# Tuning a minibinder against an MmcQ family protein, one swap at a time

The target, an MmcQ family protein: MLTKKELIDYIDETYNLSPEYIFKKFPDYCVFRHQKSKKWFGVLMSVPEEKIYDDASDHRIIDILDLKVDPELGGILRGKEGYFPAYHMNKEHWISVDLRKIEKLDELAGLIDGSFKSTQ

The starting 71-residue minibinder: MKLIEIVEKLPKSKKKSEKVKKALIELAKKEGLELFAIAMEEISAEKALRIFAQEMGDDPKIIEEVKKILQ

The predicted pose of the binder on its target:
Amino acid sequence: MLTKKELIDYIDETYNLSPEYIFKKFPDYCVFRHQKSKKWFGVLMSVPEEKIYDDASDHRIIDILDLKVDPELGGILRGKEGYFPAYHMNKEHWISVDLRKIEKLDELAGLIDGSFKSTQ
Amino acid sequence: MKLIEIVEKLPKSKKKSEKVKKALIELAKKEGLELFAIAMEEISAEKALRIFAQEMGDDPKIIEEVKKILQ
């Protein structure tokens, strides 16, 4: 399972970007954004599982990453385990990923890069 | 004209800036950008207008909607 720390470290090592904790209401939420354009390419949230899965009963906190995607790719990804219509972002142009369902960061690396390049 | 240029030319009236901020927050919500709208609510009108322009400023549809708001 991919951890929040592993994701943050990967983005820092690959893009020289640190997470920005900009939400007073949600102090644990952070954004990943470009230095020059200031556009967001990722949003990392810690949310109760029952906000994401209707039949969750365990009240555990899970980590969700939102990434920008082409609508066609988003449609394909929603057929995969751990991918779903974006939480709190535009559902046509963003996808949510449950980090618990990712075994290796390599599985996400291409999607992160696609979001980064399409938002430059 | 880029949206950031339009925003920077707005009158510096605090009342007008707050009115524009509210309208742009509603536009962000309509576009499904709920976290972006929340971020705008938590900062000054001047900063909120600037970050909206930076994030949304390349979309011709959004530029036209903002022009209507500013009329």

The target site is built mostly from loops. It combines aromatic and nonpolar residues (F23, Y29, W40, M45, M89), the polar H88 and N90, and several lysines (K24, K25, K38, K39). The binder meets it mainly with helices 4 and 5 and the neighboring loops.

All structures and binding outcomes here come from computation, with none measured. Each mutant is compared with the parent sequence, meaning the best design up to that point.

## 1. E34T

Against the parent sequence, the E34T mutant loses on predicted affinity. Binder E34, at the start of helix 4, rests against target H88 and hydrogen-bonds to both its backbone and its side chain. With threonine, the binder cannot be placed reliably. The shorter, branched side chain may be unable to reach the histidine as glutamate does.

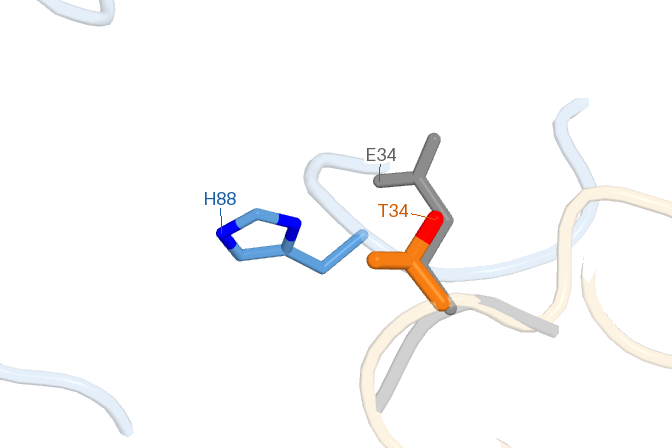
E34T beside target H88, with the old side chain gray, the new one orange and target residues blue. These views use one predicted model apiece and draw its polar contacts as dashes; some don't hold up in repeat predictions, and the text doesn't count them.

## 2. G32S

Judged against the parent sequence, G32S confers diminished binding in the prediction. Binder G32 lies in the loop before helix 4, its backbone hydrogen-bonded to that of target N90. The serine mutant yields no trustworthy complex. Glycine can adopt backbone angles that other residues find costly, and this turn may depend on them.

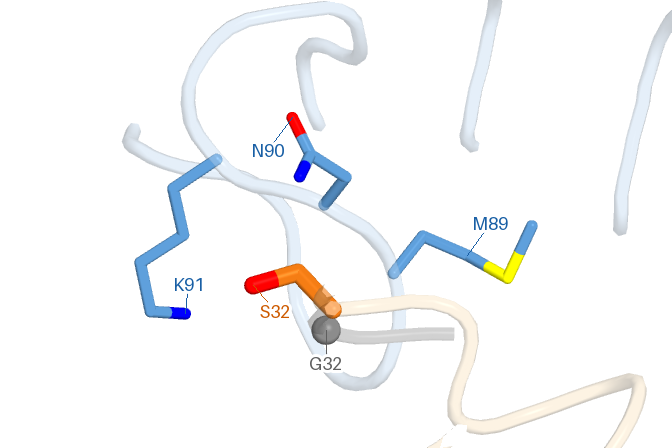
G32S laid onto the earlier design's pose, near target M89, N90 and K91.

## 3. L35A

The thing to know about L35A is that it weakens the modelled interaction. From helix 4, binder L35 reaches among target F23, Y29, M45 and H88, while its backbone bonds to H88. The mutant's placement is uncertain, but alanine would probably leave much of this nonpolar pocket empty.

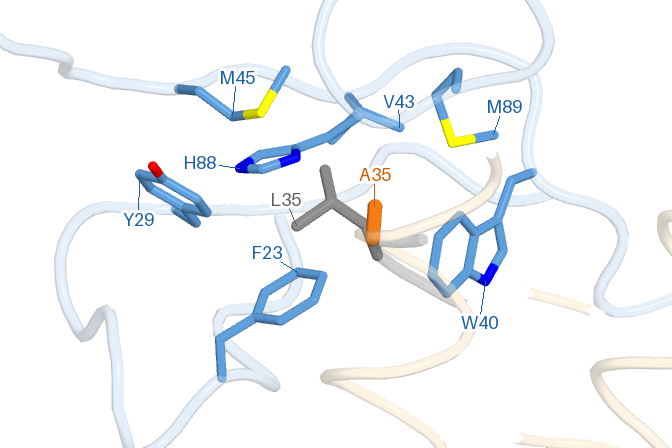
L35A among target F23, Y29, W40, V43, M45, H88 and M89.

## 4. D58N

D58N, when placed in the parent sequence, shifts predicted binding unfavorably. Binder D58, in the loop after helix 5, forms a salt bridge with target K39. Asparagine has a similar shape but no charge, so lost attraction is a reasonable explanation, although there is no dependable structure of the mutant complex to confirm it.

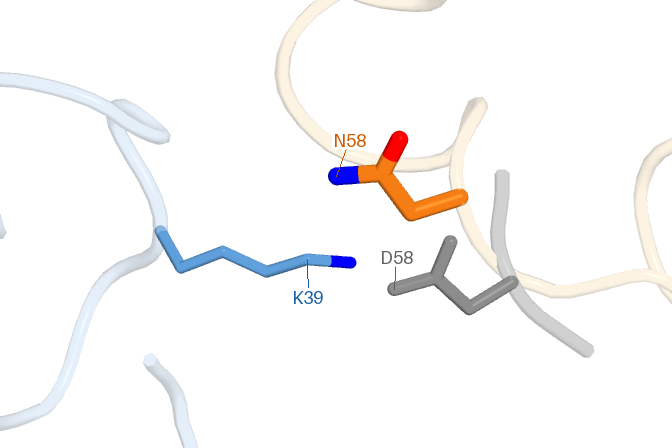
D58N next to target K39.

## 5. G32Y

As modelled, G32Y is a loss for binding. The binder loop that bonds to target N90 now carries a bulky ring, and its position on the target becomes unclear. Since both small serine and large tyrosine fall short, the likelier requirement is glycine's backbone freedom or its lack of a side chain.

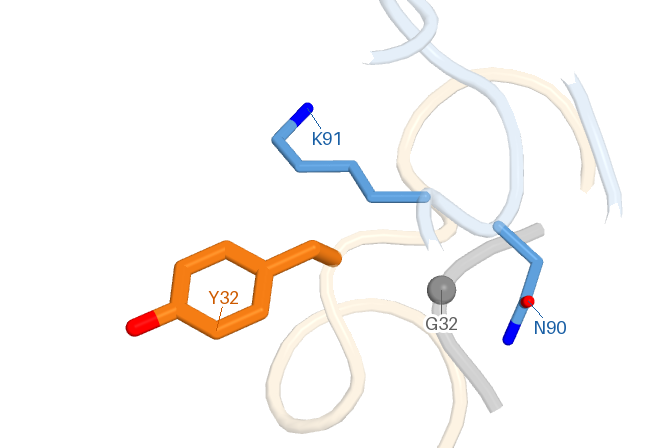
G32Y near target N90 and K91.

## 6. I38S

The predicted call on I38S is that it greatly reduces binding. Binder I38, in helix 4, only grazes target F23, K25 and F26, and the mutant has no well-defined placement. Such light contacts do not explain so large a drop. Isoleucine may support the helix or shelter the edge of the aromatic patch.

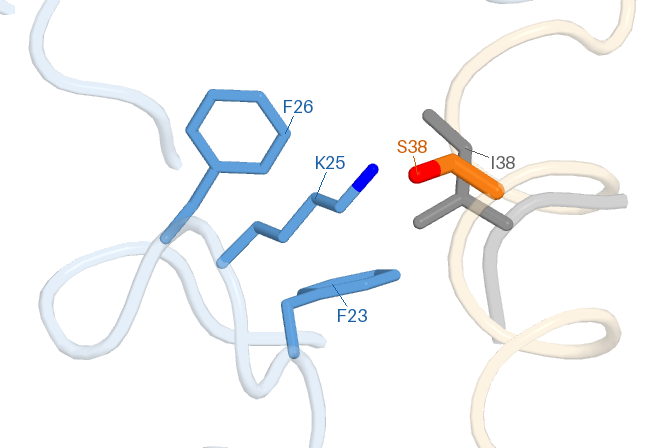
I38S with target F23, K25 and F26.

## 7. E55Q

Against the parent sequence, E55Q wins on predicted affinity by a wide margin. Binder E55, in helix 5, lies along target K39 and hydrogen-bonds to the backbone of target W40. Glutamine keeps these contacts and also settles against W40. A neutral amide is probably easier to bury beside tryptophan than a charged carboxylate, even with lysines nearby. E55Q is carried forward into the parent sequence.

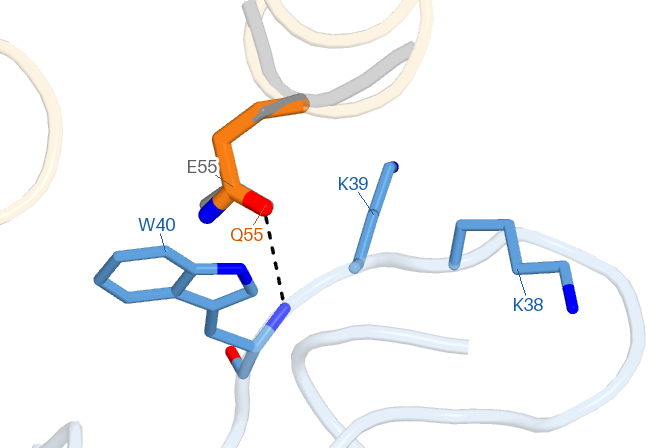
E55Q beside target K38, K39 and W40.

## 8. F36K

Judged against the new parent sequence, F36K confers sharply diminished predicted binding. Binder F36, in helix 4, leans on target W40, whereas the lysine mutant finds no convincing fit. The swap likely replaces a nonpolar contact with a charge that is costly to shield from water, at a site already rich in lysines.

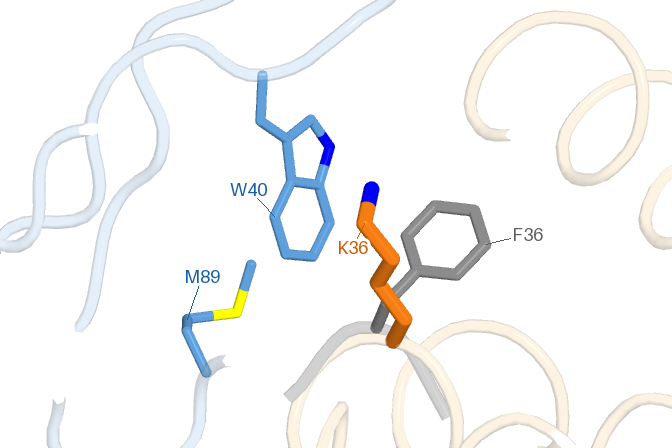
F36K near target W40 and M89.

## 9. E34P

The main point about E34P is that it severely weakens the computed interaction. Proline lacks both a backbone amide hydrogen and a polar side chain, so it could disrupt the hydrogen bonding between binder E34 and target H88. This remains an inference, because the mutant's bound arrangement is unresolved.

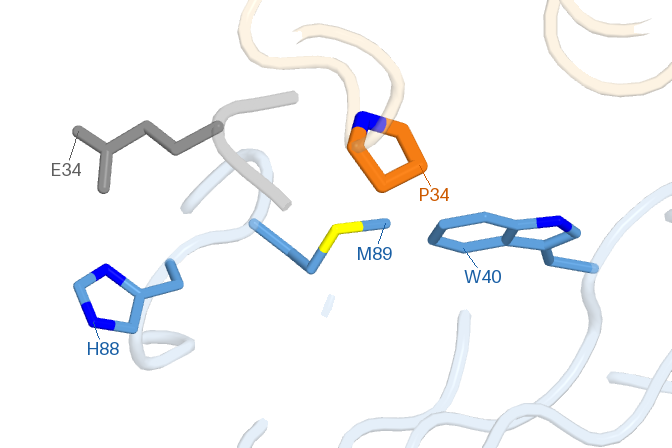
E34P laid onto the earlier design's pose, with target W40, H88 and M89.

## 10. P60D

Placed in the parent sequence, P60D shifts expected binding unfavorably. Binder position 60, in helix 6, makes no lasting target contact with either side chain. Elsewhere, binder L35 gains contact with target M89, and binder Q55 bonds to the backbone of target K38. These gains do not explain the decline, which may arise within the binder's own fold.

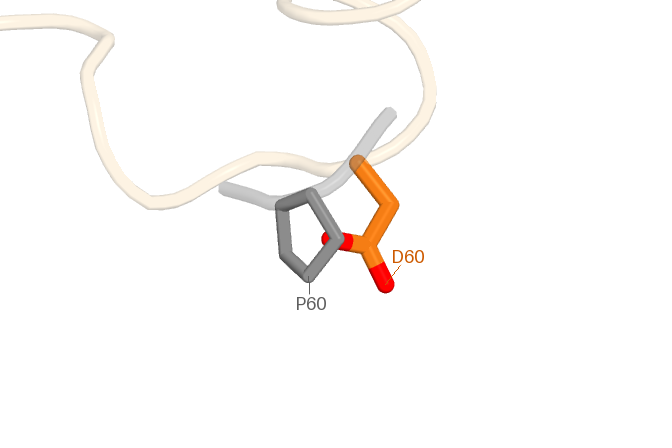
P60D, with no target residue close enough to be drawn.

## 11. L35T

By the prediction, L35T is a large loss for binding. Threonine keeps the backbone bond to target H88 and adds another hydrogen bond there, but gives up leucine's packing against target F23, F26, Y29, M45 and H88. New contacts from binder I38 to target F23 and F26 do not compensate. Together with L35A, this suggests that the pocket needs a sizeable nonpolar side chain.

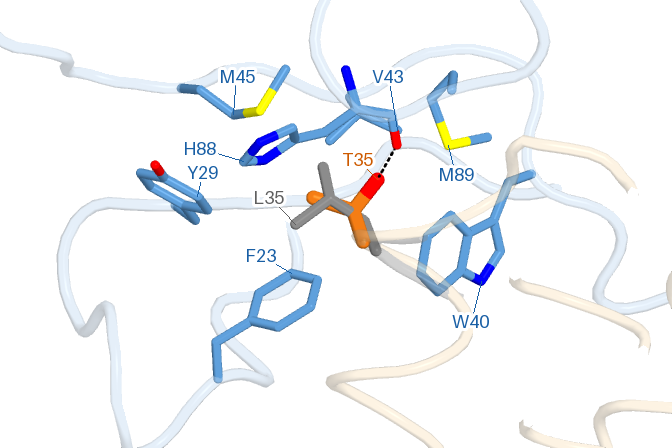
L35T among target F23, Y29, W40, V43, M45, H88 and M89.

## 12. E34Q

For E34Q, the predicted call is reduced binding. Glutamine still touches target H88 and keeps the backbone bond, but the hydrogen bond to the histidine side chain disappears. Binder L35 also trades contact with target F26 for W40 and M89. The carboxylate seems to be the better partner for H88, so the same swap that helps at binder position 55 hurts here.

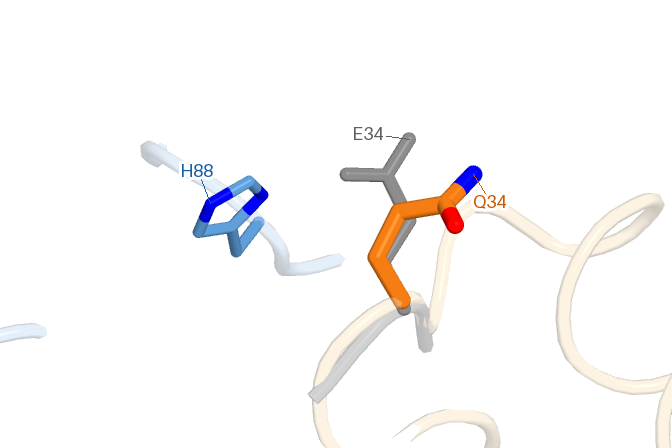
E34Q beside target H88.

## 13. Q55Y

Against the parent sequence, the Q55Y mutant loses on computed affinity. Tyrosine still lies against target K39 and W40, but lacks glutamine's hydrogen bond to the W40 backbone. Removing the charge is apparently only part of what this position rewards, and a well-placed polar group seems to matter too.

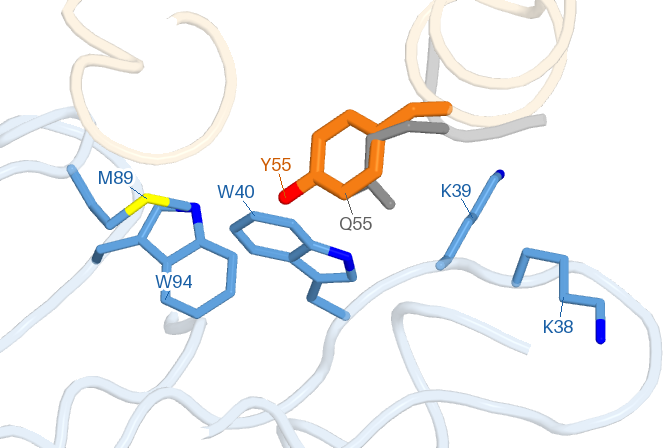
Q55Y with target K38, K39, W40, M89 and W94.

## 14. A39S

Compared with the parent sequence, A39S confers diminished modelled binding. Binder A39, in helix 4, tucks against target F23 and W40, while serine retains only the W40 contact. Its hydroxyl is probably a poor match for this aromatic surface, where it gains no hydrogen bond to the target.

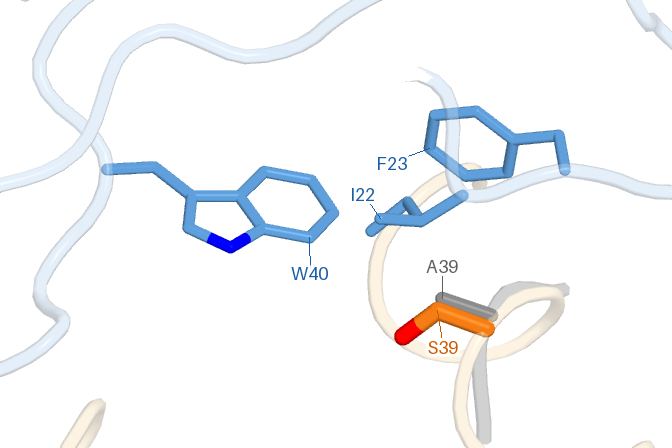
A39S near target I22, F23 and W40.

## 15. E42V

The thing to know about E42V is that it greatly weakens the predicted interaction. Binder E42, in helix 4, runs along target F23 and K24 and hydrogen-bonds to the backbone of K24 and K25. Valine holds no steady contact. It cannot form side-chain hydrogen bonds and appears too short to reach this target loop.

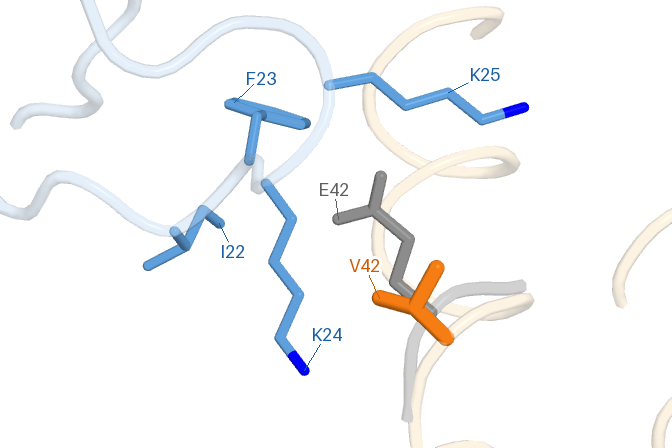
E42V beside target I22, F23, K24 and K25.

## 16. F36L

F36L, when placed in the parent sequence, brings a large favorable shift in predicted binding. Leucine touches target W40, as phenylalanine does. Binder L35 gains contact with target M89 and binder Q55 bonds to the target K38 backbone, while binder A39 loses contact with W40.

The smaller, still nonpolar side chain may let the helices seat more comfortably. The same added contacts appear with P60D, however, so they cannot be the whole explanation. F36L joins E55Q in the parent sequence.

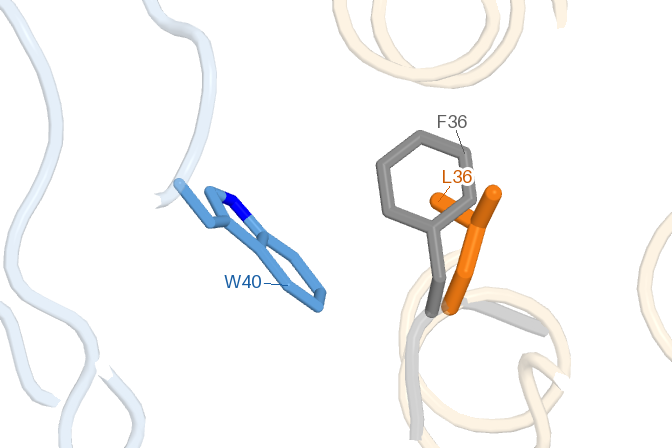
F36L next to target W40.

## 17. E42Y

As computed, E42Y is a heavy loss for binding. Tyrosine reaches target K24 and K25, but loses glutamate's hydrogen bonds to them and its contact with target F23. Binder I38 picks up contact with target F26. Since valine and tyrosine both fare poorly, this target loop probably needs a well-placed hydrogen-bond acceptor more than it needs bulk.

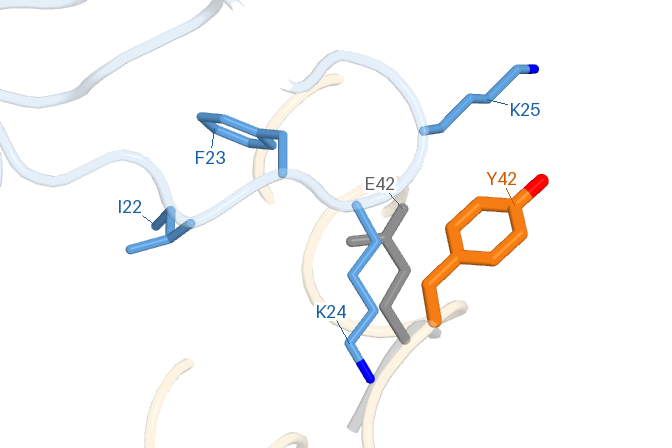
E42Y beside target I22, F23, K24 and K25.

## 18. G57E

The predicted call on G57E is that it does essentially nothing to binding. Binder G57, in the loop after helix 5, has no persistent target contact. Glutamate forms a salt bridge with target K68, and the backbone of binder Q54 bonds to target K39, but binder D58 loses its bridge to K39. The changes may simply cancel, and the swap is not kept.

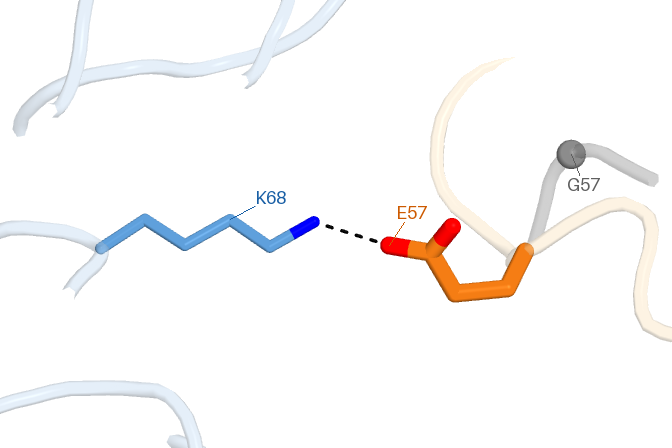
G57E near target K68, with the old binder laid onto the new pose.

## The final design and what the target favors

The best design is F36L/E55Q, which is predicted to bind far better than the start and has a confidently modelled interface.

Its sequence: MKLIEIVEKLPKSKKKSEKVKKALIELAKKEGLELLAIAMEEISAEKALRIFAQQMGDDPKIIEEVKKILQ

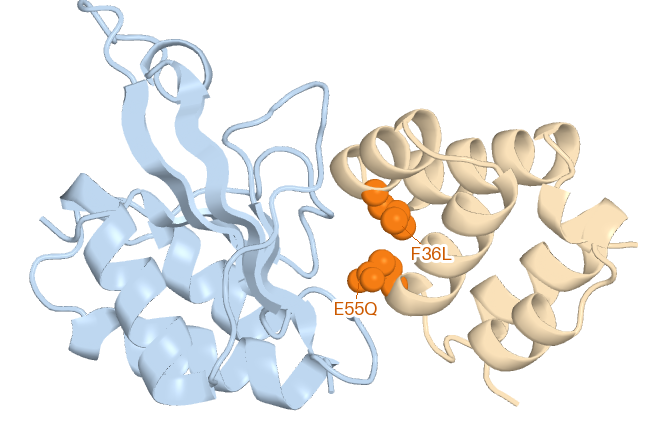
The final complex, with the target pale blue, the binder pale orange and the F36L/E55Q side chains as orange spheres.

The predictions favor a nonpolar center on binder helix 4. Leucine at 35 fills the pocket formed by target F23, Y29, V43, M45, H88 and M89. Leucine at binder position 36 suits target W40 better than phenylalanine does, and alanine at 39 fits against target F23. Binder I38 is worth keeping despite its light contact.

Around that center, the predictions favor specific polar contacts. On the binder, these call for glycine at 32 to pair with the target N90 backbone, glutamate at 34 for target H88, and glutamate at 42 for the backbone of target K24 and K25. Glutamine at binder position 55 bonds to the backbone of target K38 and W40, and aspartate at 58 pairs with target K39.

The swaps to avoid, by these predictions, shrink binder L35, bring polarity or charge into the nonpolar center, replace G32 or P60, or give up hydrogen bonds for bulk. Charge is best judged position by position: acids are favored at binder positions 34, 42 and 58, a neutral amide is favored at 55, and an extra acid at 57 brings no expected gain.